# Designing a minibinder against a LysM domain-containing protein

The target was a LysM domain-containing protein from Bacillaceae: MKKGKAWVMAVLCGIFFFAGHADAATIHTVKRGDTLWKIAKQYGVPLKQLMQKNRKDDRLYPGEKLIIPNAGITAAEKDLLARLVHAEAKGEPYAGKVAVATVVLNRVDHPDFPDTIRAVIYERSGGHYAFTPVANGTINEPADRESYRAVEEALAFRGLGNGSLYFYNPKTAKSKWLRSRPVTVVIGNHVFAK

The starting binder was: EEEEESALTEEEIEELQRIKEQFPELNFLDAFDLSKMDSKDQLMIVIVYIEKIRELVENGNKEAPGALKLLNKIKKDLQKAIKEEEEE

A model of the two together, with the target as the first chain:
Amino acid sequence: MKKGKAWVMAVLCGIFFFAGHADAATIHTVKRGDTLWKIAKQYGVPLKQLMQKNRKDDRLYPGEKLIIPNAGITAAEKDLLARLVHAEAKGEPYAGKVAVATVVLNRVDHPDFPDTIRAVIYERSGGHYAFTPVANGTINEPADRESYRAVEEALAFRGLGNGSLYFYNPKTAKSKWLRSRPVTVVIGNHVFAK
Amino acid sequence: EEEEESALTEEEIEELQRIKEQFPELNFLDAFDLSKMDSKDQLMIVIVYIEKIRELVENGNKEAPGALKLLNKIKKDLQKAIKEEEEE
């Protein structure tokens, strides 16, 4: 907690800039068999940011160095998101699991929603939790491997797609407002909308 | 905004759709409307198609090698189109 003096001076402002830049970069040396998609998944970062940061859109050669954007999430955030996917999309097609994870990530990235995964998942609207697994405690059950894989793919695709912010089962959903939202995709038992 | 012109031709988009329908492993890509994406986003999706199909080739799927050849051609055309856009 002893940072105040070093951060106050004009020389400190210069030090801030250099220190921030030095802490921002992780470097990946390309190995045989690597692809941009595999590397994005390995580091839990969006493919779009990885490609843009490195100005790379083609094949990789062993020995190339890629700057990994500082855009991943913590292991705890990944686990929480996977547990939500597991509880919300048990028995759904794999694409539906990816889409549920994508809705949460789209909300984090949208100005009308809380700006962390935990805050989005635990959000209350109109006195009710946004997600039933929070309300009934199934959010606390361990996620299966498939739900973890779905989260990894959603993280790699973060920032892509049609911007789904909602999903519902049309057989059980009662909200007229929700049903009036523009549909982006229907996967399994869920309608996704924005 | 709606100004994003597709660098993929209508025929290429239709071919990608046929490939997606042929290989259920690609069904999660149903969340993406390629005609509404800019060319760099389209390239990202095509790269994912290729990666998934390459896994099927490695696993012995007999139809995947033909799809991979088509995908690599589409990727090359798209990379050329993106390069031409950047030379404005």
């Amino acid at each position: 907690m002893k940072k105040g003096k070093a951060w106050v001076m004009a020389v400190l402002c210069g030090i801030f800039f250099f220190a921030g830049h030095a802490d921002a970069a992780t470097i990946h040396t390309v190995k045989r068999g690597d692809t941009l998609w595999k590397i994005a998944k390995q580091y839990g970062v969006p493919l779009k940011q990885l490609m843009q940061k490195n100005r790379k859109d083609d094949r990789l050669y062993p020995g190339e160095k890629l700057i990994i954007p500082n855009a991943g999430i913590t292991a705890a955030e990944k686990d929480l998101l996977a547990r939500l996917v597991h509880a919300e999309a048990k028995g759904e097609p794999y694409a539906g699991k990816v889409a549920v994870a994508t809705v949460v990530l789209n909300r984090v990235d949208h100005p009308d929603f809380p700006d962390t995964i935990r805050a989005v998942i635990y959000e209350r609207s109109g006195g009710h939790y946004a997600f039933t697994p929070v309300a009934n405690g199934t959010i606390n059950e361990p996620a299966d491997r498939e739900s973890y894989r779905a989260v990894e793919e959603a993280l790699a695709f973060r920032g892509l797609g049609n911007g789904s912010l909602y999903f519902y089962n049309p057989k059980t959903a009662k909200s007229k407002w929700l049903r009036s939202r523009p549909v982006t995709v229907v996967i399994g038992n869920h309608v996704f909308a924005k | 905004e709606e100004e994003e012109e597709s660098a993929l031709t209508e025929e290429e988009i239709e071919e990608l759709q046929r490939i997606k329908e042929q290989f259920p492993e690609l069904n999660f890509l149903d969340a993406f409307d390629l005609s509404k994406m800019d060319s760099k986003d389209q390239l990202m999706i095509v790269i994912v198609y290729i990666e998934k199909i390459r896994e099927l080739v490695e696993n012995g799927n007999k139809e995947a090698p033909g799809a991979l050849k088509l995908l690599n051609k589409i990727k090359k055309d798209l990379q050329k189109a993106i390069k031409e856009e950047e030379e404005e």

Every structure and binding change described here was predicted by computation, not observed in an experiment.

## Helix 2 and its neighbors

The first variant made two substitutions in binder helix 2, F28->W and A31->Y. F28 had rested against target A95, V98 and F157, while A31 had grazed target N162 and V185. For predicted binding, the pair was inconsequential. W28 added target Y94 and E153, and Y31 hydrogen-bonded to target N162, but these extra contacts brought no evident benefit. The starting design remained the baseline, the design to beat.

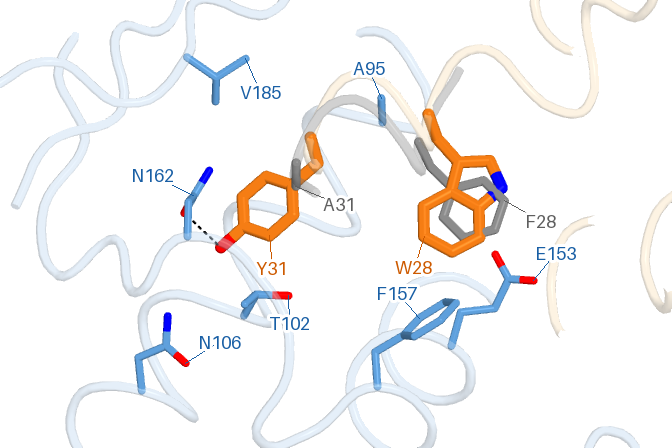
F28->W and A31->Y near target A95, F157 and N162, with old side chains gray, new ones orange and target residues blue. The close-ups each come from a single predicted structure, whose polar contacts are dashed; the text counts only contacts that most of the models share.

Next came F32->R, L43->M, I47->W and Q79->V. F32, in the loop after helix 2, had covered target F157, L160 and G161; the other three had only brushed the region around target D57. This variant's interface was predicted to bind no differently. The binder shifted, and R32 kept little contact, while W47 settled against target M51, D57 and D58. Gains may have offset losses.

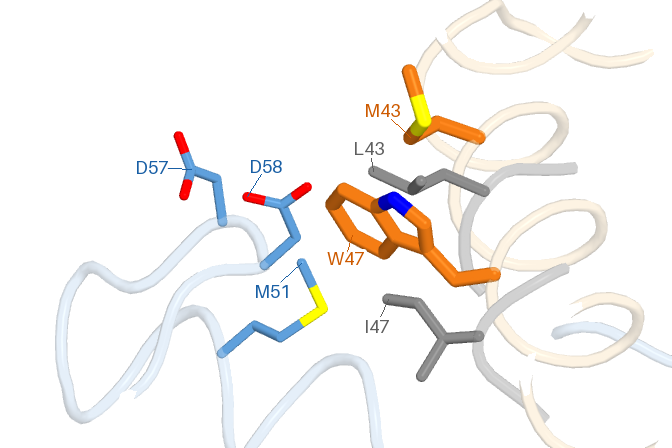
L43->M and I47->W beside target M51, D57 and D58.

In helix 3, V48->I and E51->R replaced two neighbors of target W37. V48 had also touched target F157, and E51 had met target K38 and hydrogen-bonded to T35. The computed verdict was that binding was destabilized. I48 lost target W37, and R51 lost target K38, perhaps because two positive side chains made poor neighbors.

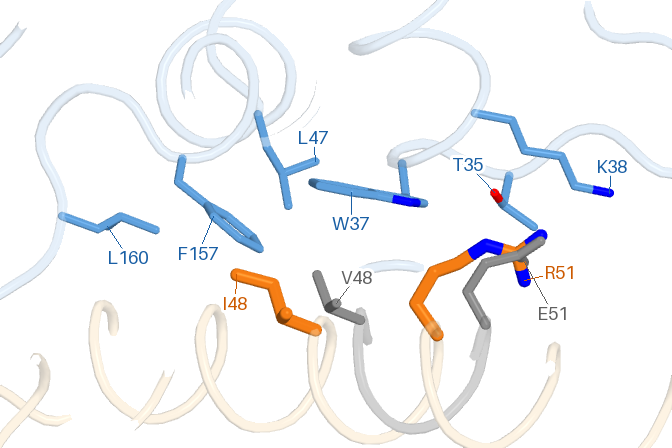
V48->I and E51->R with target T35, W37, K38 and F157.

Another variant combined L29->F, D30->E, L43->F and K52->R. L29 had leaned on target F157, D30 and L43 had skimmed target V185 and D57, and K52 had formed a salt bridge with target E153. Afterward, the binder was expected to bind about as strongly as before. E30 hydrogen-bonded to target N106 and S164, and R52 kept the bridge, but binder F28 lost target F157, possibly cancelling the gains.

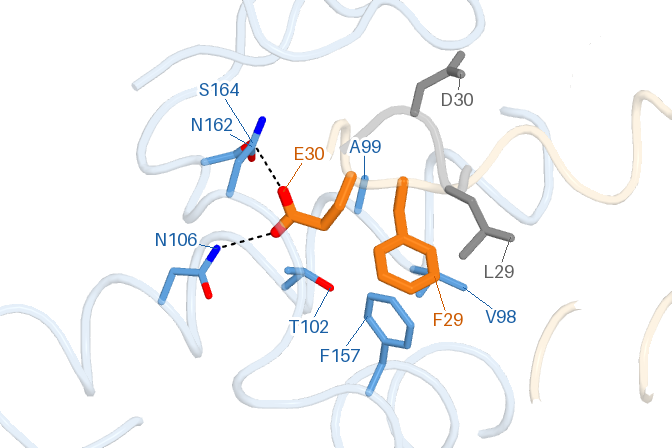
L29->F and D30->E near target V98, N106, F157 and S164, with the old binder laid onto the new pose.

A31->I and Q79->K then changed two residues that had hardly reached the target, A31 near target N162 and V185, and Q79, in helix 4, near target D57 and D58. The model said this strengthened the interface, and the variant became the baseline. I31 lay against target A95, while K79 formed salt bridges with both aspartates. Hydrophobic contact, complementary charge or both could have helped.

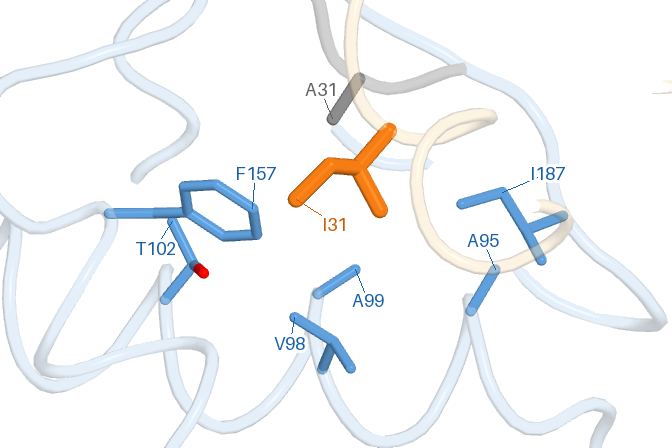
A31->I among target A95, V98, A99 and F157.

## The near end of helix 3

On that baseline came F32->Y and D41->E. F32 had sat on target F157, L160 and G161, and D41 had paired with target K48 while touching L160. For binding, these substitutions were predicted to be harmful. Both new residues kept the same partners, salt bridge included, so the contacts did not explain the loss.

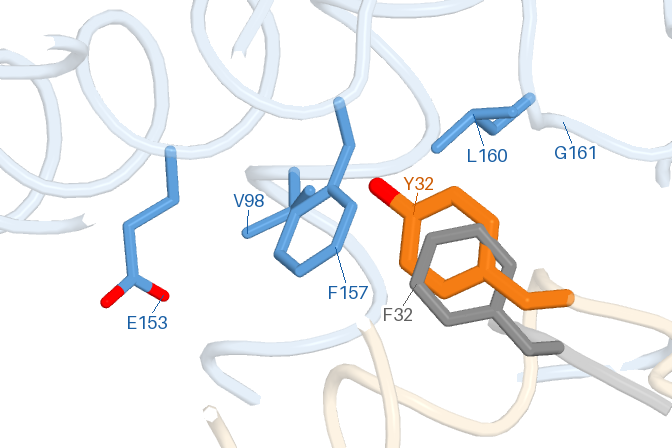
F32->Y against target F157, L160 and G161.

L43->R and M44->I altered adjacent helix 3 positions. L43 had scarcely met target D57, whereas M44 had contacted target K48, M51 and L160. This interface was modelled to bind better, and both substitutions were carried forward. R43 formed a salt bridge with target D57, and I44 added target L47. Although binder K79 lost its bridge to D57 and binder K52 its bridge to target E153, the new charge pair or the branched side chain's fit apparently outweighed that.

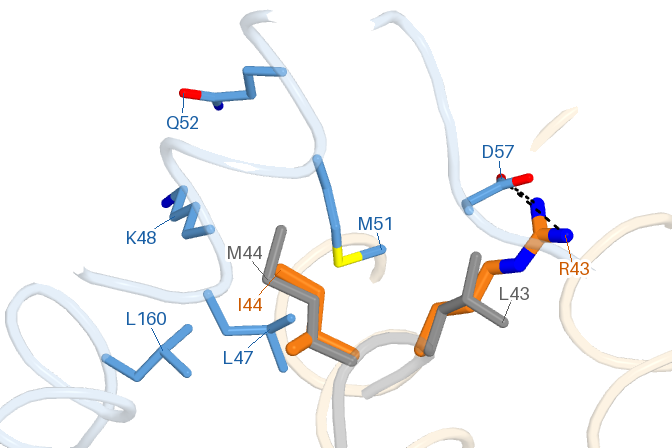
L43->R and M44->I with target L47, K48, M51 and D57.

The following variant carried I31->M and R43->N. By now I31 had been touching target A95, V98, A99 and F157, and R43 had held target D57. The prediction came back as destabilizing. M31 retained only V98 and A99, and uncharged N43 could not make the salt bridge. Either loss might have mattered.

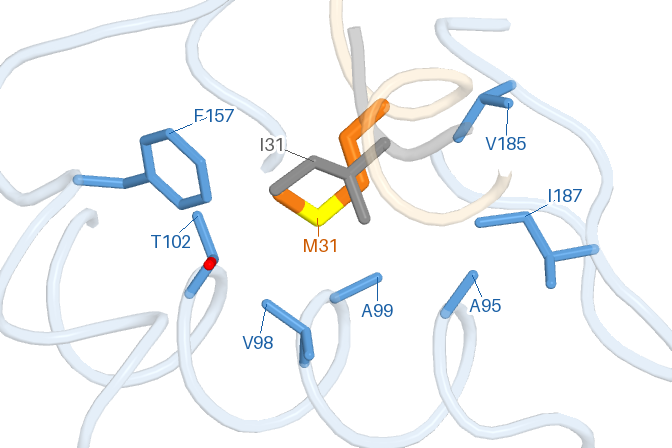
I31->M facing target A95, V98, A99 and F157.

D41->Y and I44->W introduced two aromatic side chains. D41 had bridged to target K48, and I44 had nestled among target L47, K48, M51 and L160. Following these substitutions, the binder was predicted to bind far more weakly. Y41 gave up the bridge, and W44 traded target L47 for Q52. The site probably suited a negative charge and a more compact hydrophobic residue.

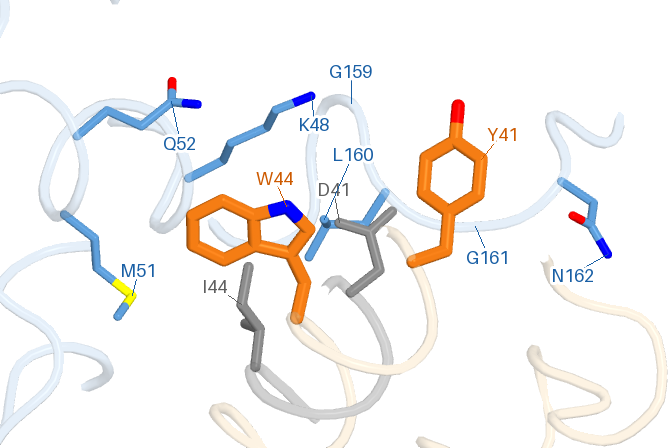
D41->Y and I44->W near target K48, M51, Q52 and L160.

F32->Y returned with D41->G, again replacing the ring over target F157, L160 and G161 and the partner of target K48. According to the model, this greatly weakened the interface. Y32 kept those contacts, but G41 made no lasting ones. Removing the salt bridge was a plausible cause, and glycine may also have loosened the helix.

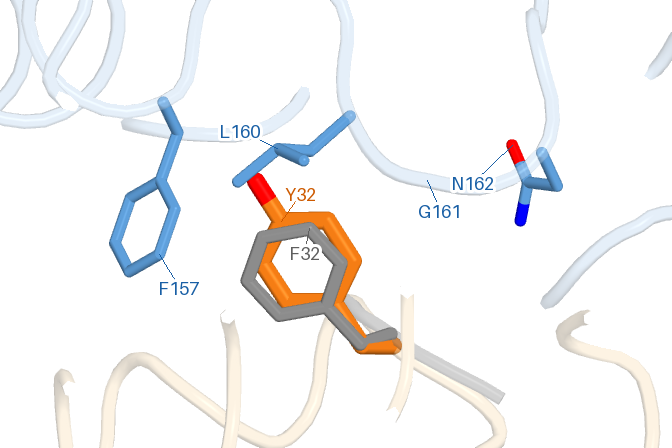
F32->Y beside target F157, L160, G161 and N162.

## The loop and its flanking helices

N27->M, F32->Y, K36->R and I47->T arrived together. N27 and K36 had lightly touched target A95 and N162, F32 had occupied the target's F157 patch, and I47 had rested on target D57. The combination was computed to be very harmful to binding. The binder moved, and Y32 hydrogen-bonded to target N106, but binder F28 lost target W37 and Y94, and R36 approached target K194. Lost packing and repelling charges may both have contributed.

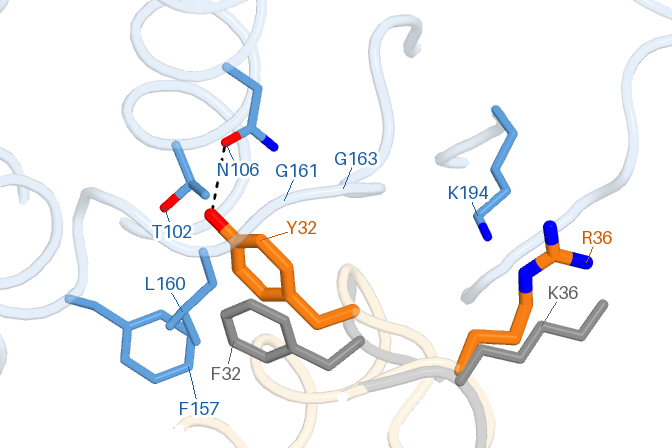
F32->Y and K36->R near target N106, F157 and K194, with the old binder superimposed on the new pose.

F32->H and I45->R replaced two residues that had both leaned on target F157. For this variant, the predicted interface bound worse. R45 hydrogen-bonded to the backbone of target G159, but the binder shifted and H32 only grazed target K194. Polar side chains seemed poor replacements on this hydrophobic surface.

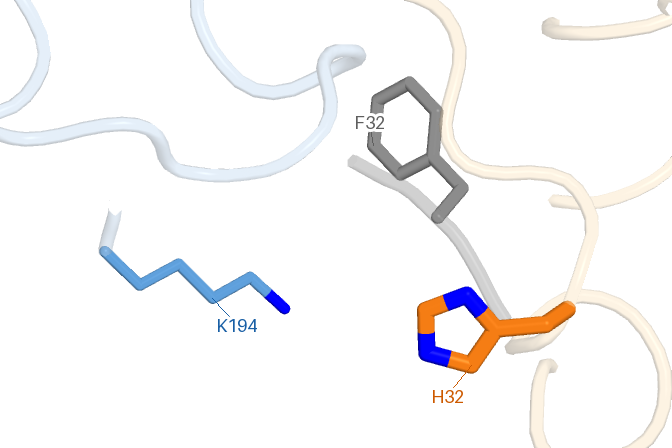
F32->H and target K194, with the old binder overlaid on the new pose.

F32->H was also paired with I44->Y. F32 had covered the target's F157 patch, and I44 had sat among target L47, K48, M51 and L160. The modelled verdict was destabilizing. In a shifted pose, H32 hydrogen-bonded to the backbone of target T184, Y44 missed L47, and binder F28 lost target W37, Y94 and E153. The new contacts presumably did not repay that packing.

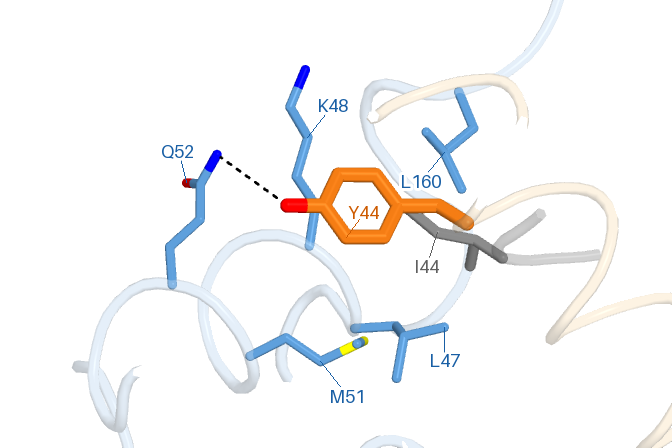
I44->Y among target L47, K48, M51 and L160.

Then came D33->L and E51->H. D33 had made a backbone hydrogen bond to target N162, and E51 had lain against target T35 and W37. With these substitutions, expected binding was much weaker. H51 kept both neighbors, while L33 touched N162 without the hydrogen bond. Binder I31 also lost target A95 and V98, suggesting a disturbance that spread into helix 2.

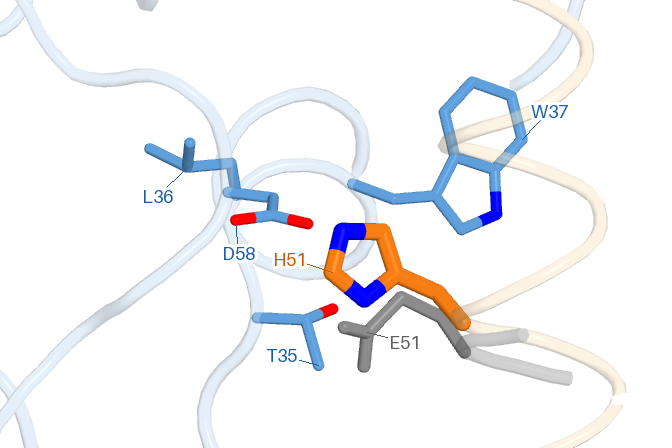
E51->H near target T35, L36, W37 and D58.

F32->I and K36->I both fell within the loop, where F32 had covered target F157, L160 and G161, and K36 had just reached target N162. The model indicated a weakened interface. I32 made only glancing contact, I36 held no partner, and binder I31 slipped off target A95 and V98. Hydrophobicity alone apparently could not stand in for the ring.

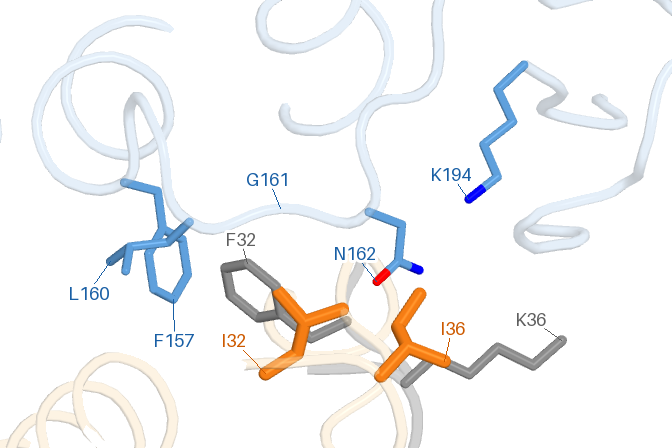
F32->I and K36->I with target F157, L160, G161 and N162.

M37->N accompanied I44->M, a return to the original methionine. Loop residue M37 had touched target G161, and I44 had met target L47, K48, M51 and L160. For predicted binding, this was severely harmful. N37 hardly reached G161, M44 lacked L47, and binder I31 again lost target A95 and V98. That fitted a preference for isoleucine at binder position 44, though the loop substitution could have shared the blame.

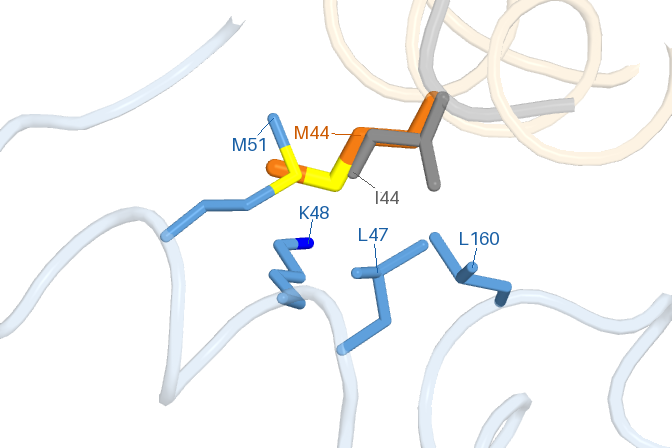
I44->M against target L47, K48, M51 and L160.

## Around target W37

N27->E and K52->I changed residues that had only brushed target A95 and W37, respectively. This variant was predicted to bind better and became the baseline. E27 remained peripheral, but I52 settled onto W37, and binder E51 gained a hydrogen bond to the backbone of target L36. A hydrophobic side chain against the tryptophan ring was the likeliest explanation.

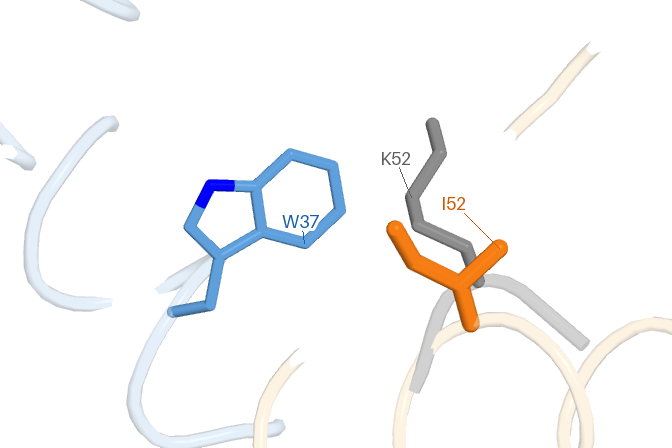
K52->I beside target W37.

F28->M, I47->F, E51->M and E55->D followed. F28 had touched target W37, Y94, E153 and F157, and I47 had met target D57. E51 had hydrogen-bonded to the target backbone at L36 and W37, and E55 had paired with target K38. The computed verdict was stabilizing, and all four were kept. M28 and D55 preserved their partners, F47 spread over target M51, D57 and D58, and binder M51 contacted target T35, L36, W37, L47 and D58. Broader packing probably outweighed the lost polar contacts, including binder R43's salt bridge.

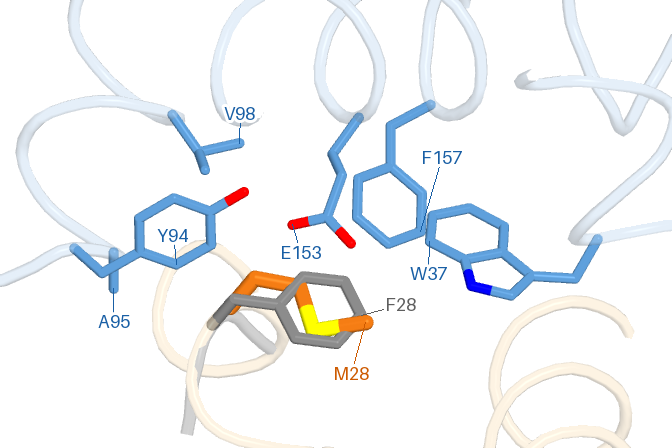
F28->M among target W37, Y94, E153 and F157.

## The whole interface

That variant was the best overall, with far better predicted binding than the start and a confidently modelled interface. It carried N27->E, F28->M, A31->I, L43->R, M44->I, I47->F, E51->M, K52->I, E55->D and Q79->K.

Its sequence was: EEEEESALTEEEIEELQRIKEQFPELEMLDIFDLSKMDSKDQRIIVFVYIMIIRDLVENGNKEAPGALKLLNKIKKDLKKAIKEEEEE

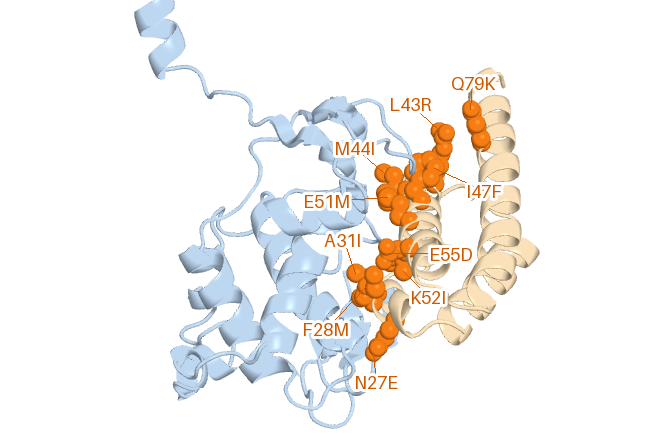
The final complex, with the target pale blue, the binder pale orange and side chains that differ from the start as orange spheres.

So what did this target want? Substitutions always came in groups, so each preference was an inference. The predictions favored hydrophobic cover over target W37, F157 and their surroundings, supplied by binder M28, L29, I31, F32, V48, M51 and I52. They also favored branched I44 reaching target L47, and aromatic F47 across target M51, D57 and D58. Around this core they favored opposite charges: binder D41 and D55 against target K48 and K38, and binder R54 and K75 at the target's D57 and D58 patch.

The predictions disfavored variants that replaced binder D41, put methionine or large rings at position 44, placed arginine or histidine at 51, or altered loop residues D33, K36 or M37. No variant replacing binder F32 improved predicted binding, and all but one weakened it. Above all, the predictions favored adding contact while leaving the existing hydrophobic packing in place.